# Nanobody design against a bacterial DUF4065 domain-containing protein

Target, the DUF4065 domain-containing protein (possibly one domain of it): MIISTTITQSLFYILKNTGTCDKLKLIKLLYLADKYHLIRYGRTILNDDYYAMEYGPVGTTVKDILSFDYPTNISKNEFEYLNKLIEKTGTYDYRAKNVDISLDMLSETDIEALDFIIKTFGDKESFELSEYTHKYPEWAQYEDLLKNGVTKRIHLRTEEFLSVLGDDDPIKMPDEHIDESRKILKSNTSYA

Starting nanobody: QVQLVESGGGSAQPGGSLRLSCAVSGSGFIIDSMGWFRQAPGKQRELVARIKRAGGTINYADSVKGRFTISRDNGWNTVYLQSNSLKPEDSAVYYCNVKAINFDTLEGENYWGQGTQVTVSS

Predicted complex (target, then binder):
């Protein structure tokens, strides 16, 4: 419930600032926001469960929320809150409803991450974003398995998002900063 | 479901031209790419040309560069292959291919046409 509220508010914030987005685009923007926040602050925004898939990393709770599938994928309360803030405008498109709500689940650093991702990636189309996410080592290590059809999905551990990034990458941080974020992540992680 | 309907195959003389078309219909998916593959008797299926949604990237097999042109309509409902300067080695069954992402699963799926014969007399 708390995770789904945070996801719904994050989706609302993105849609309010970018306009209509399809499902693939929203999933990639939220993955990038989580990666940004993890690298800088040692935690994700969403605390989602991620899989590498052929079209890039997928947060499974974000995917379930975007299904709008009550009662199969989400609870009544989750659906009602989702429906209050977001509407489907086509088979796979979404927009923010014109409502005034509190973003009380999103910290200042969560908003920083979302703002950065909206500014940097918000005008890219969904397949461009998918291809962009293929650059990151957490996905790229599995490219052959995913593209040749050996498997449809591979679980991603959150610490894998703390990859070494190229000098050009807009979300990069110095190695010592990433090491500090790794320590913060480990101190907060429960045994799986 | 995605459905593909191919047309435009047939016979040509060396140096001739053919235009292949593939109409794409269905719902519940987003098209990633459209393209053409071919398979001659006793050979493996090979890529001829592909147009990707990301970046609008077009790829051709080396054997057809400068002779074949792939195109599509603005709505991603039809892909074309304009095949010029045909050679006997272009003789094959040509298959339309569509790669699409399933809306519900986010999995990639490949769809294939029935194939259309192209025969260039030797």
């Amino acid at each position: 419930m708390i995770i789904s509220t945070t996801i719904t508010q994050s989706l609302f914030y993105i849609l309010k600032n970018t306009g209509t987005c399809d499902k693939l685009k929203l999933i990639k923007l939220l993955y990038l926001a989580d990666k940004y926040h993890l690298i800088r602050y040692g935690r994700t925004i969403l605390n989602d469960d991620y899989y590498a898939m052929e079209y890039g990393p997928v947060g499974t709770t974000v995917k379930d929320i975007l299904s709008f599938d009550y009662p199969t994928n989400i609870s009544k309360n989750e659906f009602e809150y989702l429906n209050k803030l977001i509407e489907k405008t086509g088979t796979y498109d979404y927009r923010a409803k014109n409502v005034d709500i509190s973003l009380d689940m999103l910290s200042e650093t969560d908003i920083e991450a979302l703002d950065f991702i909206i500014k940097t990636f918000g005008d890219k189309e969904s397949f461009e974003l998918s291809e962009y996410t293929h650059k990151y080592p957490e996905w790229a290590q599995y490219e052959d398995l995913l593209k040749n059809g050996v498997t449809k999905r591979i679980h991603l551990r959150t610490e894998e998002f703390l990859s070494v990034l190229g000098d050009d990458d807009p979300i990069k941080m110095p190695d010592e900063h990433i090491d500090e974020s790794r320590k913060i992540l480990k101190s907060n992680t429960s045994y799986a | 479901q995605v459905q593909l309907v191919e047309s435009g195959g047939g016979s040509a003389q060396p140096g001739g031209s053919l235009r292949l078309s593939c109409a794409v219909s269905g719902s519940g998916f987003i098209i990633d790419s459209m393209g053409w593959f071919r398979q001659a008797p006793g050979k493996q299926r090979e890529l001829v040309a592909r147009i990707k949604r990301a970046g609008g990237t077009i790829n051709y097999a080396d054997s057809v560069k400068g002779r074949f042109t792939i195109s599509r309509d603005n709505g991603w409902n039809t892909v074309y292959l304009q095949s010029n300067s045909l050679k006997p080695e272009d003789s094959a069954v040509y298959y339309c291919n569509v790669k699409a992402i399933n809306f519900d699963t986010l999995e990639g799926e490949n769809y294939w046409g029935q194939g259309t014969q192209v025969t260039v007399s030797s």

The site combines target helix residues, including K23, L24, K63, F127 and E131, with strand residue V58 and loop residues such as D22, E54, Y55 and Y92. All structures and binding outcomes here come from computation, not experiment.

Numbering is sequential along each chain and follows no antibody scheme. Residues belong to the nanobody unless marked as the target's. Each mutant is built on and compared with the template, the best design so far.

## 1. E107N/G108Y

In CDR3, E107 rests against target K152, while G108 only grazes target E54 and Y55. When E107N/G108Y is introduced into the starting design, predicted binding is greatly weakened.

The mutant cannot be placed reliably on the target, so there are no new contacts to interpret. Neither substitution is kept.

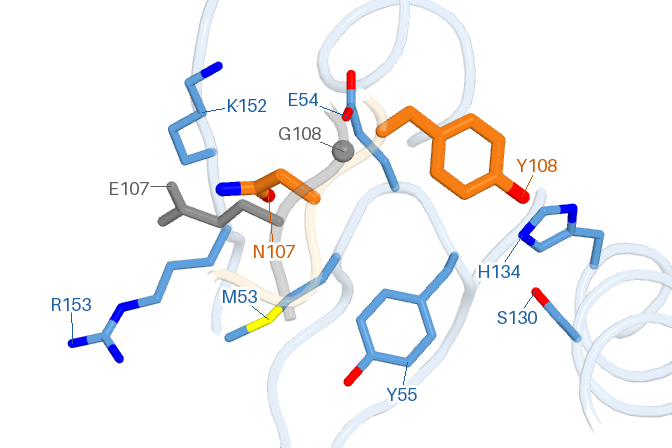
E107N/G108Y near target M53, E54, Y55 and K152, with old side chains gray, new ones orange and target residues blue. Only one of the repeated predictions is pictured each time, with dashes for its possible hydrogen bonds; a bond that most other predictions lack is treated as absent in the text.

## 2. D32Y/A54G

D32 in CDR1 hydrogen-bonds to target Y55 and lies against target Y55 and F127, while A54 in CDR2 also touches target F127. Introduce D32Y/A54G and the result is a decline in predicted binding.

Y32 still meets both rings but hydrogen-bonds to target E131 instead, and G54 merely brushes target E125. Losing either the original hydrogen bond or alanine's packing could be responsible. The template stands.

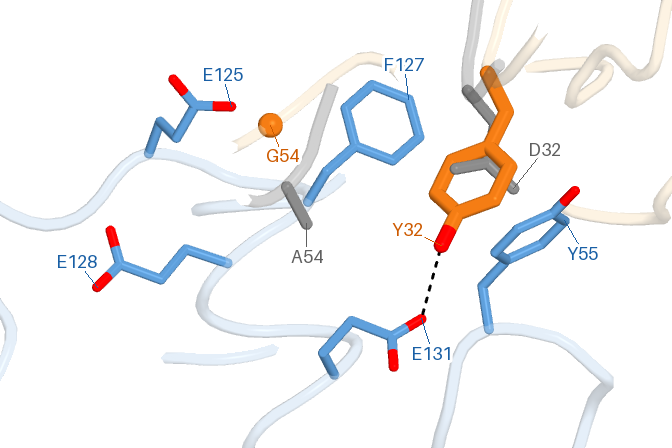
D32Y/A54G with target Y55, E125, F127, E128 and E131.

## 3. I31M/D32Y

In CDR1, I31 skims target F127 and D32 supplies the hydrogen bond to target Y55. The computed verdict on I31M/D32Y is reduced binding, and the pair is dropped.

M31 finds no lasting contact, Y32 again bonds to target E131, and both I30 and I101 lose target F127. Two declines sharing D32Y suggest that aspartate fits better, although D32Y is never tested alone.

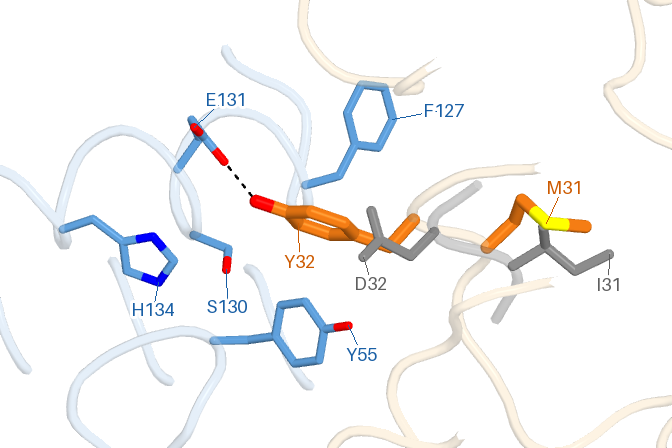
I31M/D32Y with target Y55, F127, S130, E131 and H134.

## 4. K99Y

K99 in CDR3 forms a salt bridge with target E54. The modelled interface for K99Y is likely better than the template's, and this mutant becomes the template.

Y99 both hydrogen-bonds to target E54 and packs against it. Its ring may add buried surface while its hydroxyl keeps a polar partner for the carboxylate. The gain comes despite losses elsewhere, including the salt bridge from K52 to target E131.

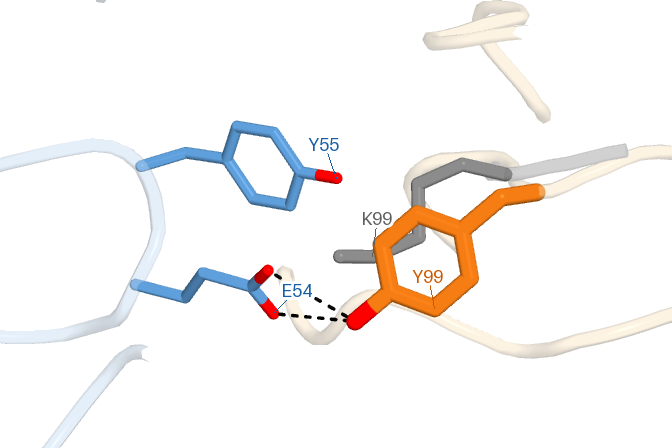
K99Y with target E54 and Y55.

## 5. F103E

F103 in CDR3 lies against target D22, L24 and Y92 and makes a backbone hydrogen bond to target K23. When F103E enters the template, predicted binding is weakened, so F103 stays.

E103 keeps the backbone bond and touches target K23, T91 and Y92, but D104 loses its hydrogen bond and packing with target Y92. A carboxylate probably suits this partly nonpolar patch poorly, especially near acidic target D22.

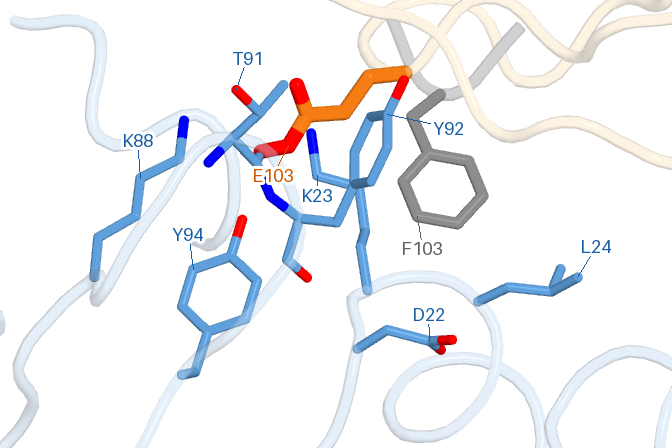
F103E with target D22, K23, L24, T91 and Y92.

## 6. G55K

G55 in CDR2 has no consistent contact with the target. Introduce G55K and there is no real shift in predicted binding.

The lysine finds no partner either, which probably explains why its charge adds nothing. The template keeps glycine.

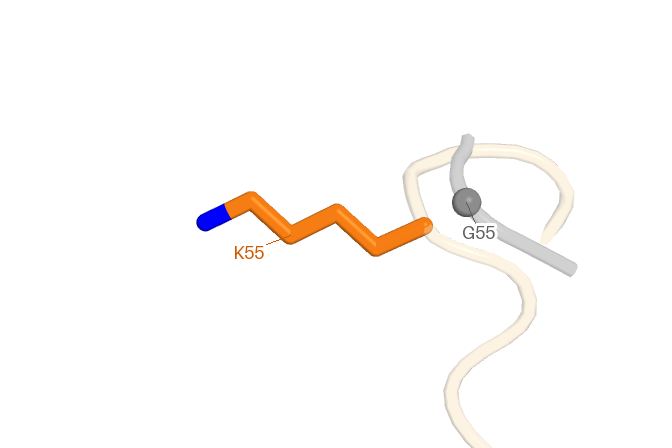
G55K, with no target residue near enough to draw.

## 7. I30M

I30 in CDR1 leans on target F127. The verdict on I30M is improved predicted binding, and the substitution is carried forward.

M30 keeps that contact. Elsewhere, K52 regains its salt bridge with target E131, I101 meets target L24 and F103 packs against target K23. The longer, flexible methionine may let the surrounding loops settle more closely.

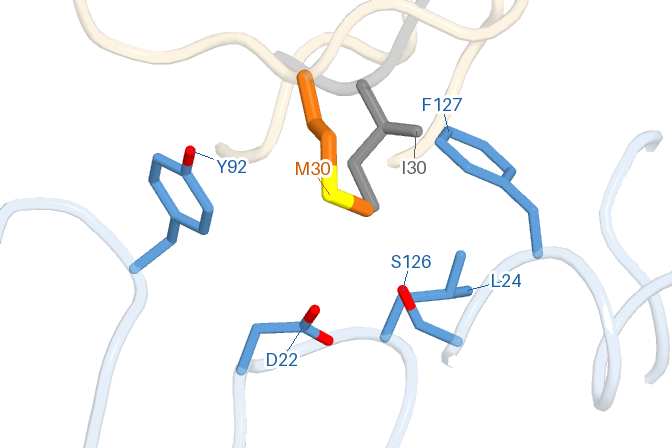
I30M with target D22, L24, Y92, S126 and F127.

## 8. D32W/L106V

D32 in CDR1 bonds to target Y55 beside target F127, while L106 in CDR3 nestles among target K23, I27, M53, V58 and K63. The computed interface for D32W/L106V is likely far worse than that of the template, which stands.

No trustworthy binding pose emerges. Tryptophan may crowd the aromatic pair, or valine may be too short to fill leucine's place, but the effects cannot be separated.

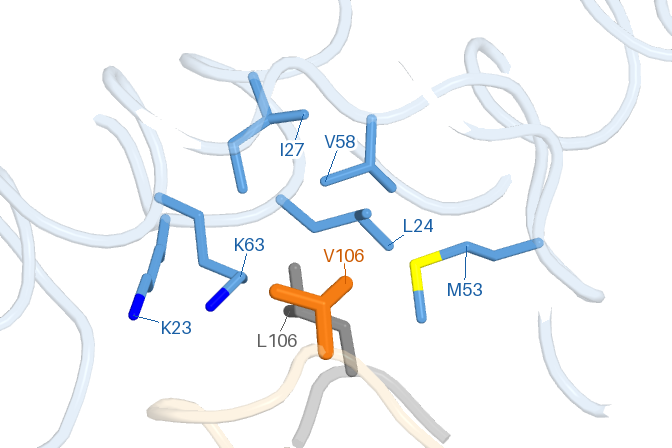
L106V with target K23, L24, I27, M53, V58 and K63.

## 9. R53H/G108L

R53 in CDR2 rests on target F127, and G108 in CDR3 now makes a backbone hydrogen bond to target E54. When R53H/G108L is introduced, predicted binding falls sharply, and both are discarded.

The modelled complex is too uncertain to read. A side chain at 108 might obstruct the backbone's close approach, though R53H may also contribute.

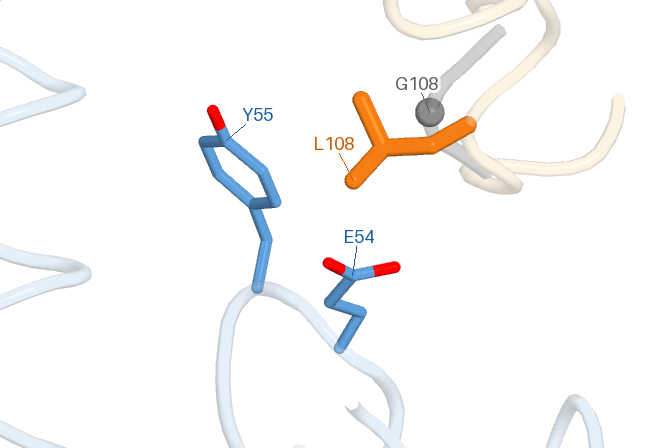
G108L with target E54 and Y55.

## 10. I101M/F103I

In CDR3, I101 touches target L24, Y55 and F127, while F103 touches target K23 and Y92 and has a backbone bond to the former. Introduce I101M/F103I and predicted binding improves, giving a new template.

Both new residues keep the same partners, and M30 also reaches target D22. A better nonpolar fit is plausible, but the contacts reveal little and neither substitution can be credited alone.

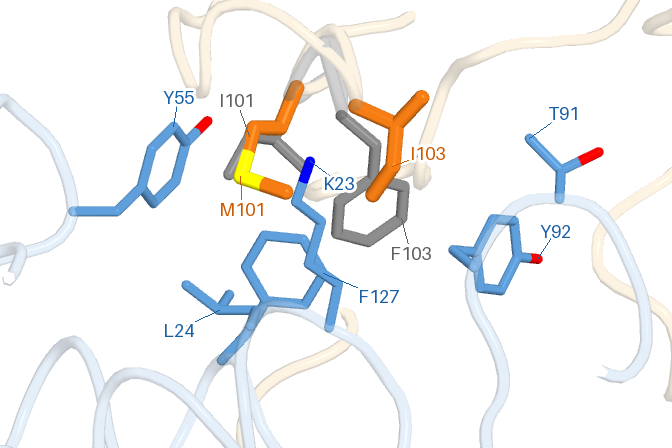
I101M/F103I with target K23, L24, Y55, Y92 and F127.

## 11. I58T

I58 in CDR2 makes no lasting contact with the target. The computed verdict on I58T is essentially unchanged binding.

T58 is equally uninvolved, so its smaller, polar side chain probably matters little to the interface. It is not adopted.

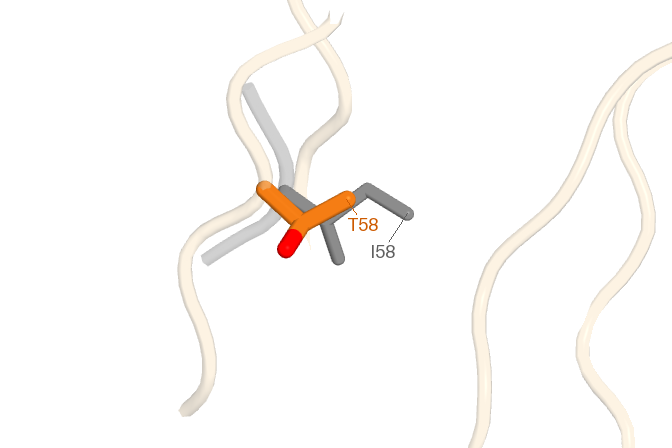
I58T, with no target residue within drawing range.

## 12. M30V

M30 in CDR1 now spans target D22, Y92 and F127. The predicted interface for M30V is likely worse than the template's, so methionine stays.

V30 holds both aromatic contacts but misses target D22, and I103 trades packing with target K23 for target T91. Together with I30M, this suggests that a long, unbranched side chain fits better than a shorter, β-branched one.

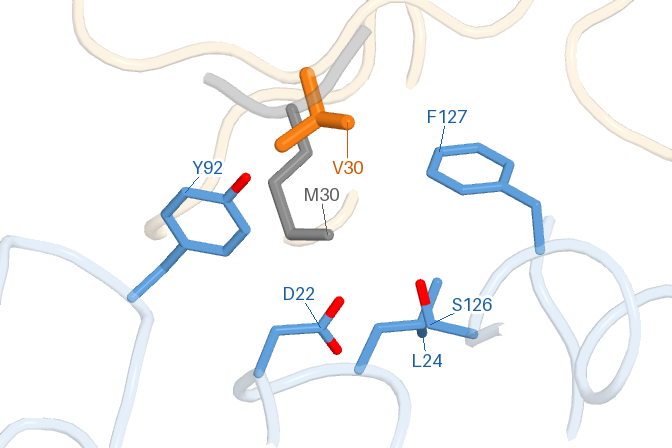
M30V with target D22, L24, Y92, S126 and F127.

## 13. D104E

D104 in CDR3 makes a backbone hydrogen bond to target K63. When D104E is introduced, predicted binding is left about the same, and the template is retained.

E104 preserves both the bond and the charge. A backbone interaction presumably depends little on an extra side-chain methylene.

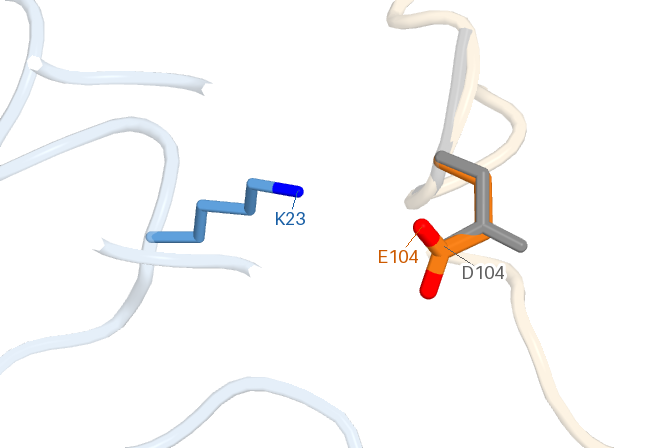
D104E with target K23.

## 14. R53D/G108V

R53 in CDR2 lies against target E125 and F127, and G108 in CDR3 has its backbone bond to target E54. Introduce R53D/G108V and a steep decline in predicted binding follows, so neither is kept.

D53 scarcely reaches target F127, and V108 presses against target E54 and Y55 without the hydrogen bond. M101 also loses target F127, and D104 its bond to target K63. Repulsion between D53 and target E125, displacement of CDR3 by valine, or both could explain this.

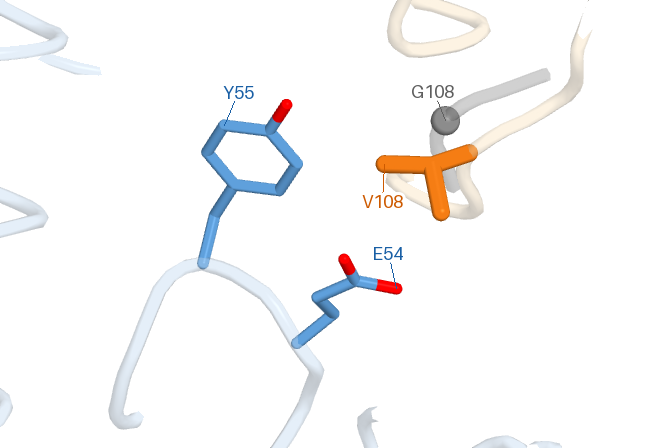
G108V with target E54 and Y55.

## 15. G56N/I103V

G56 in CDR2 has no regular target partner, while I103 in CDR3 touches target K23 and Y92 and has a backbone bond to that lysine. The verdict on G56N/I103V is roughly unchanged predicted binding, and the template stands.

N56 stays unengaged. V103 loses packing with target K23 but keeps the backbone bond and the contact with target Y92, which apparently suffice.

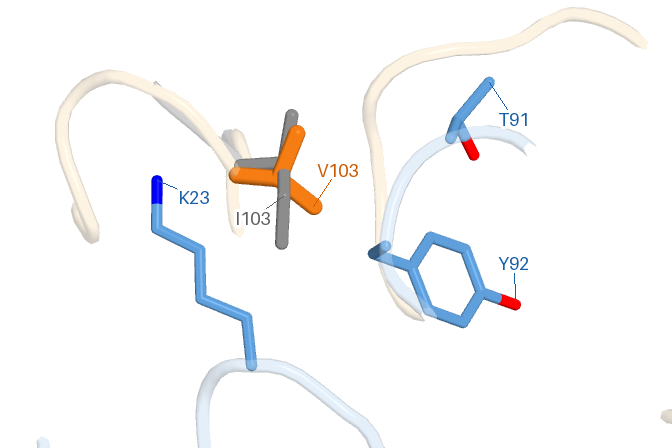
I103V with target K23, T91 and Y92.

## 16. E107G

E107 in CDR3 sits against target K152. The modelled interface for E107G is likely about equal to the template's, and E107 is retained.

G107 only brushes target E54 and Y55, so the lysine contact seems dispensable. This points toward G108Y as the larger problem in mutant 1, without proving it.

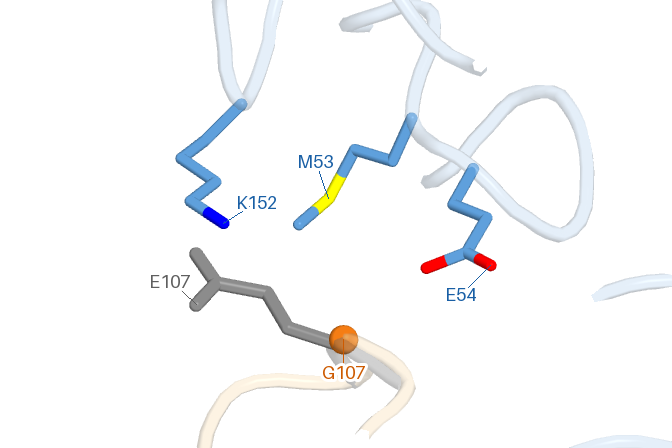
E107G with target M53, E54 and K152.

## The final design and what the target favors

The best design carries I30M/K99Y/I101M/F103I. It is predicted to bind far better than the starting nanobody, with a confidently modelled interface.

Final sequence: QVQLVESGGGSAQPGGSLRLSCAVSGSGFMIDSMGWFRQAPGKQRELVARIKRAGGTINYADSVKGRFTISRDNGWNTVYLQSNSLKPEDSAVYYCNVYAMNIDTLEGENYWGQGTQVTVSS

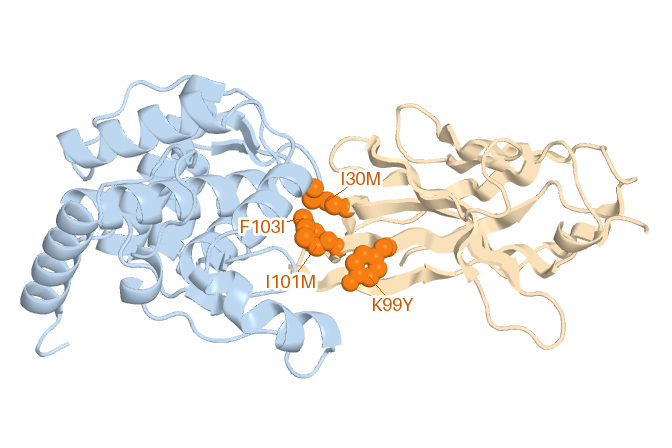
The final complex, with the target pale blue, the nanobody pale orange and side chains that differ from the start as orange spheres.

The predictions favor nonpolar coverage of target L24, Y55, Y92 and F127 by CDR1 and CDR3. Methionine does better than isoleucine or valine at position 30, and M101 with I103 helps as a pair. Position 103 appears to accept several nonpolar sizes, but glutamate is disfavored. At 99, a tyrosine that packs and hydrogen-bonds with target E54 is preferred to a salt-bridging lysine.

They also favor keeping D32 for its hydrogen bond to target Y55, R53 against target F127, L106 against target V58 and K63, and G108 for its backbone bond to target E54. Aromatics at 32 and bulkier residues at 108 look best avoided, although the evidence for all four positions comes from paired substitutions. K52 adds a salt bridge with target E131 but is never varied. Positions 55, 56, 58, 104 and 107 each tolerate a substitution but yield no predicted gain.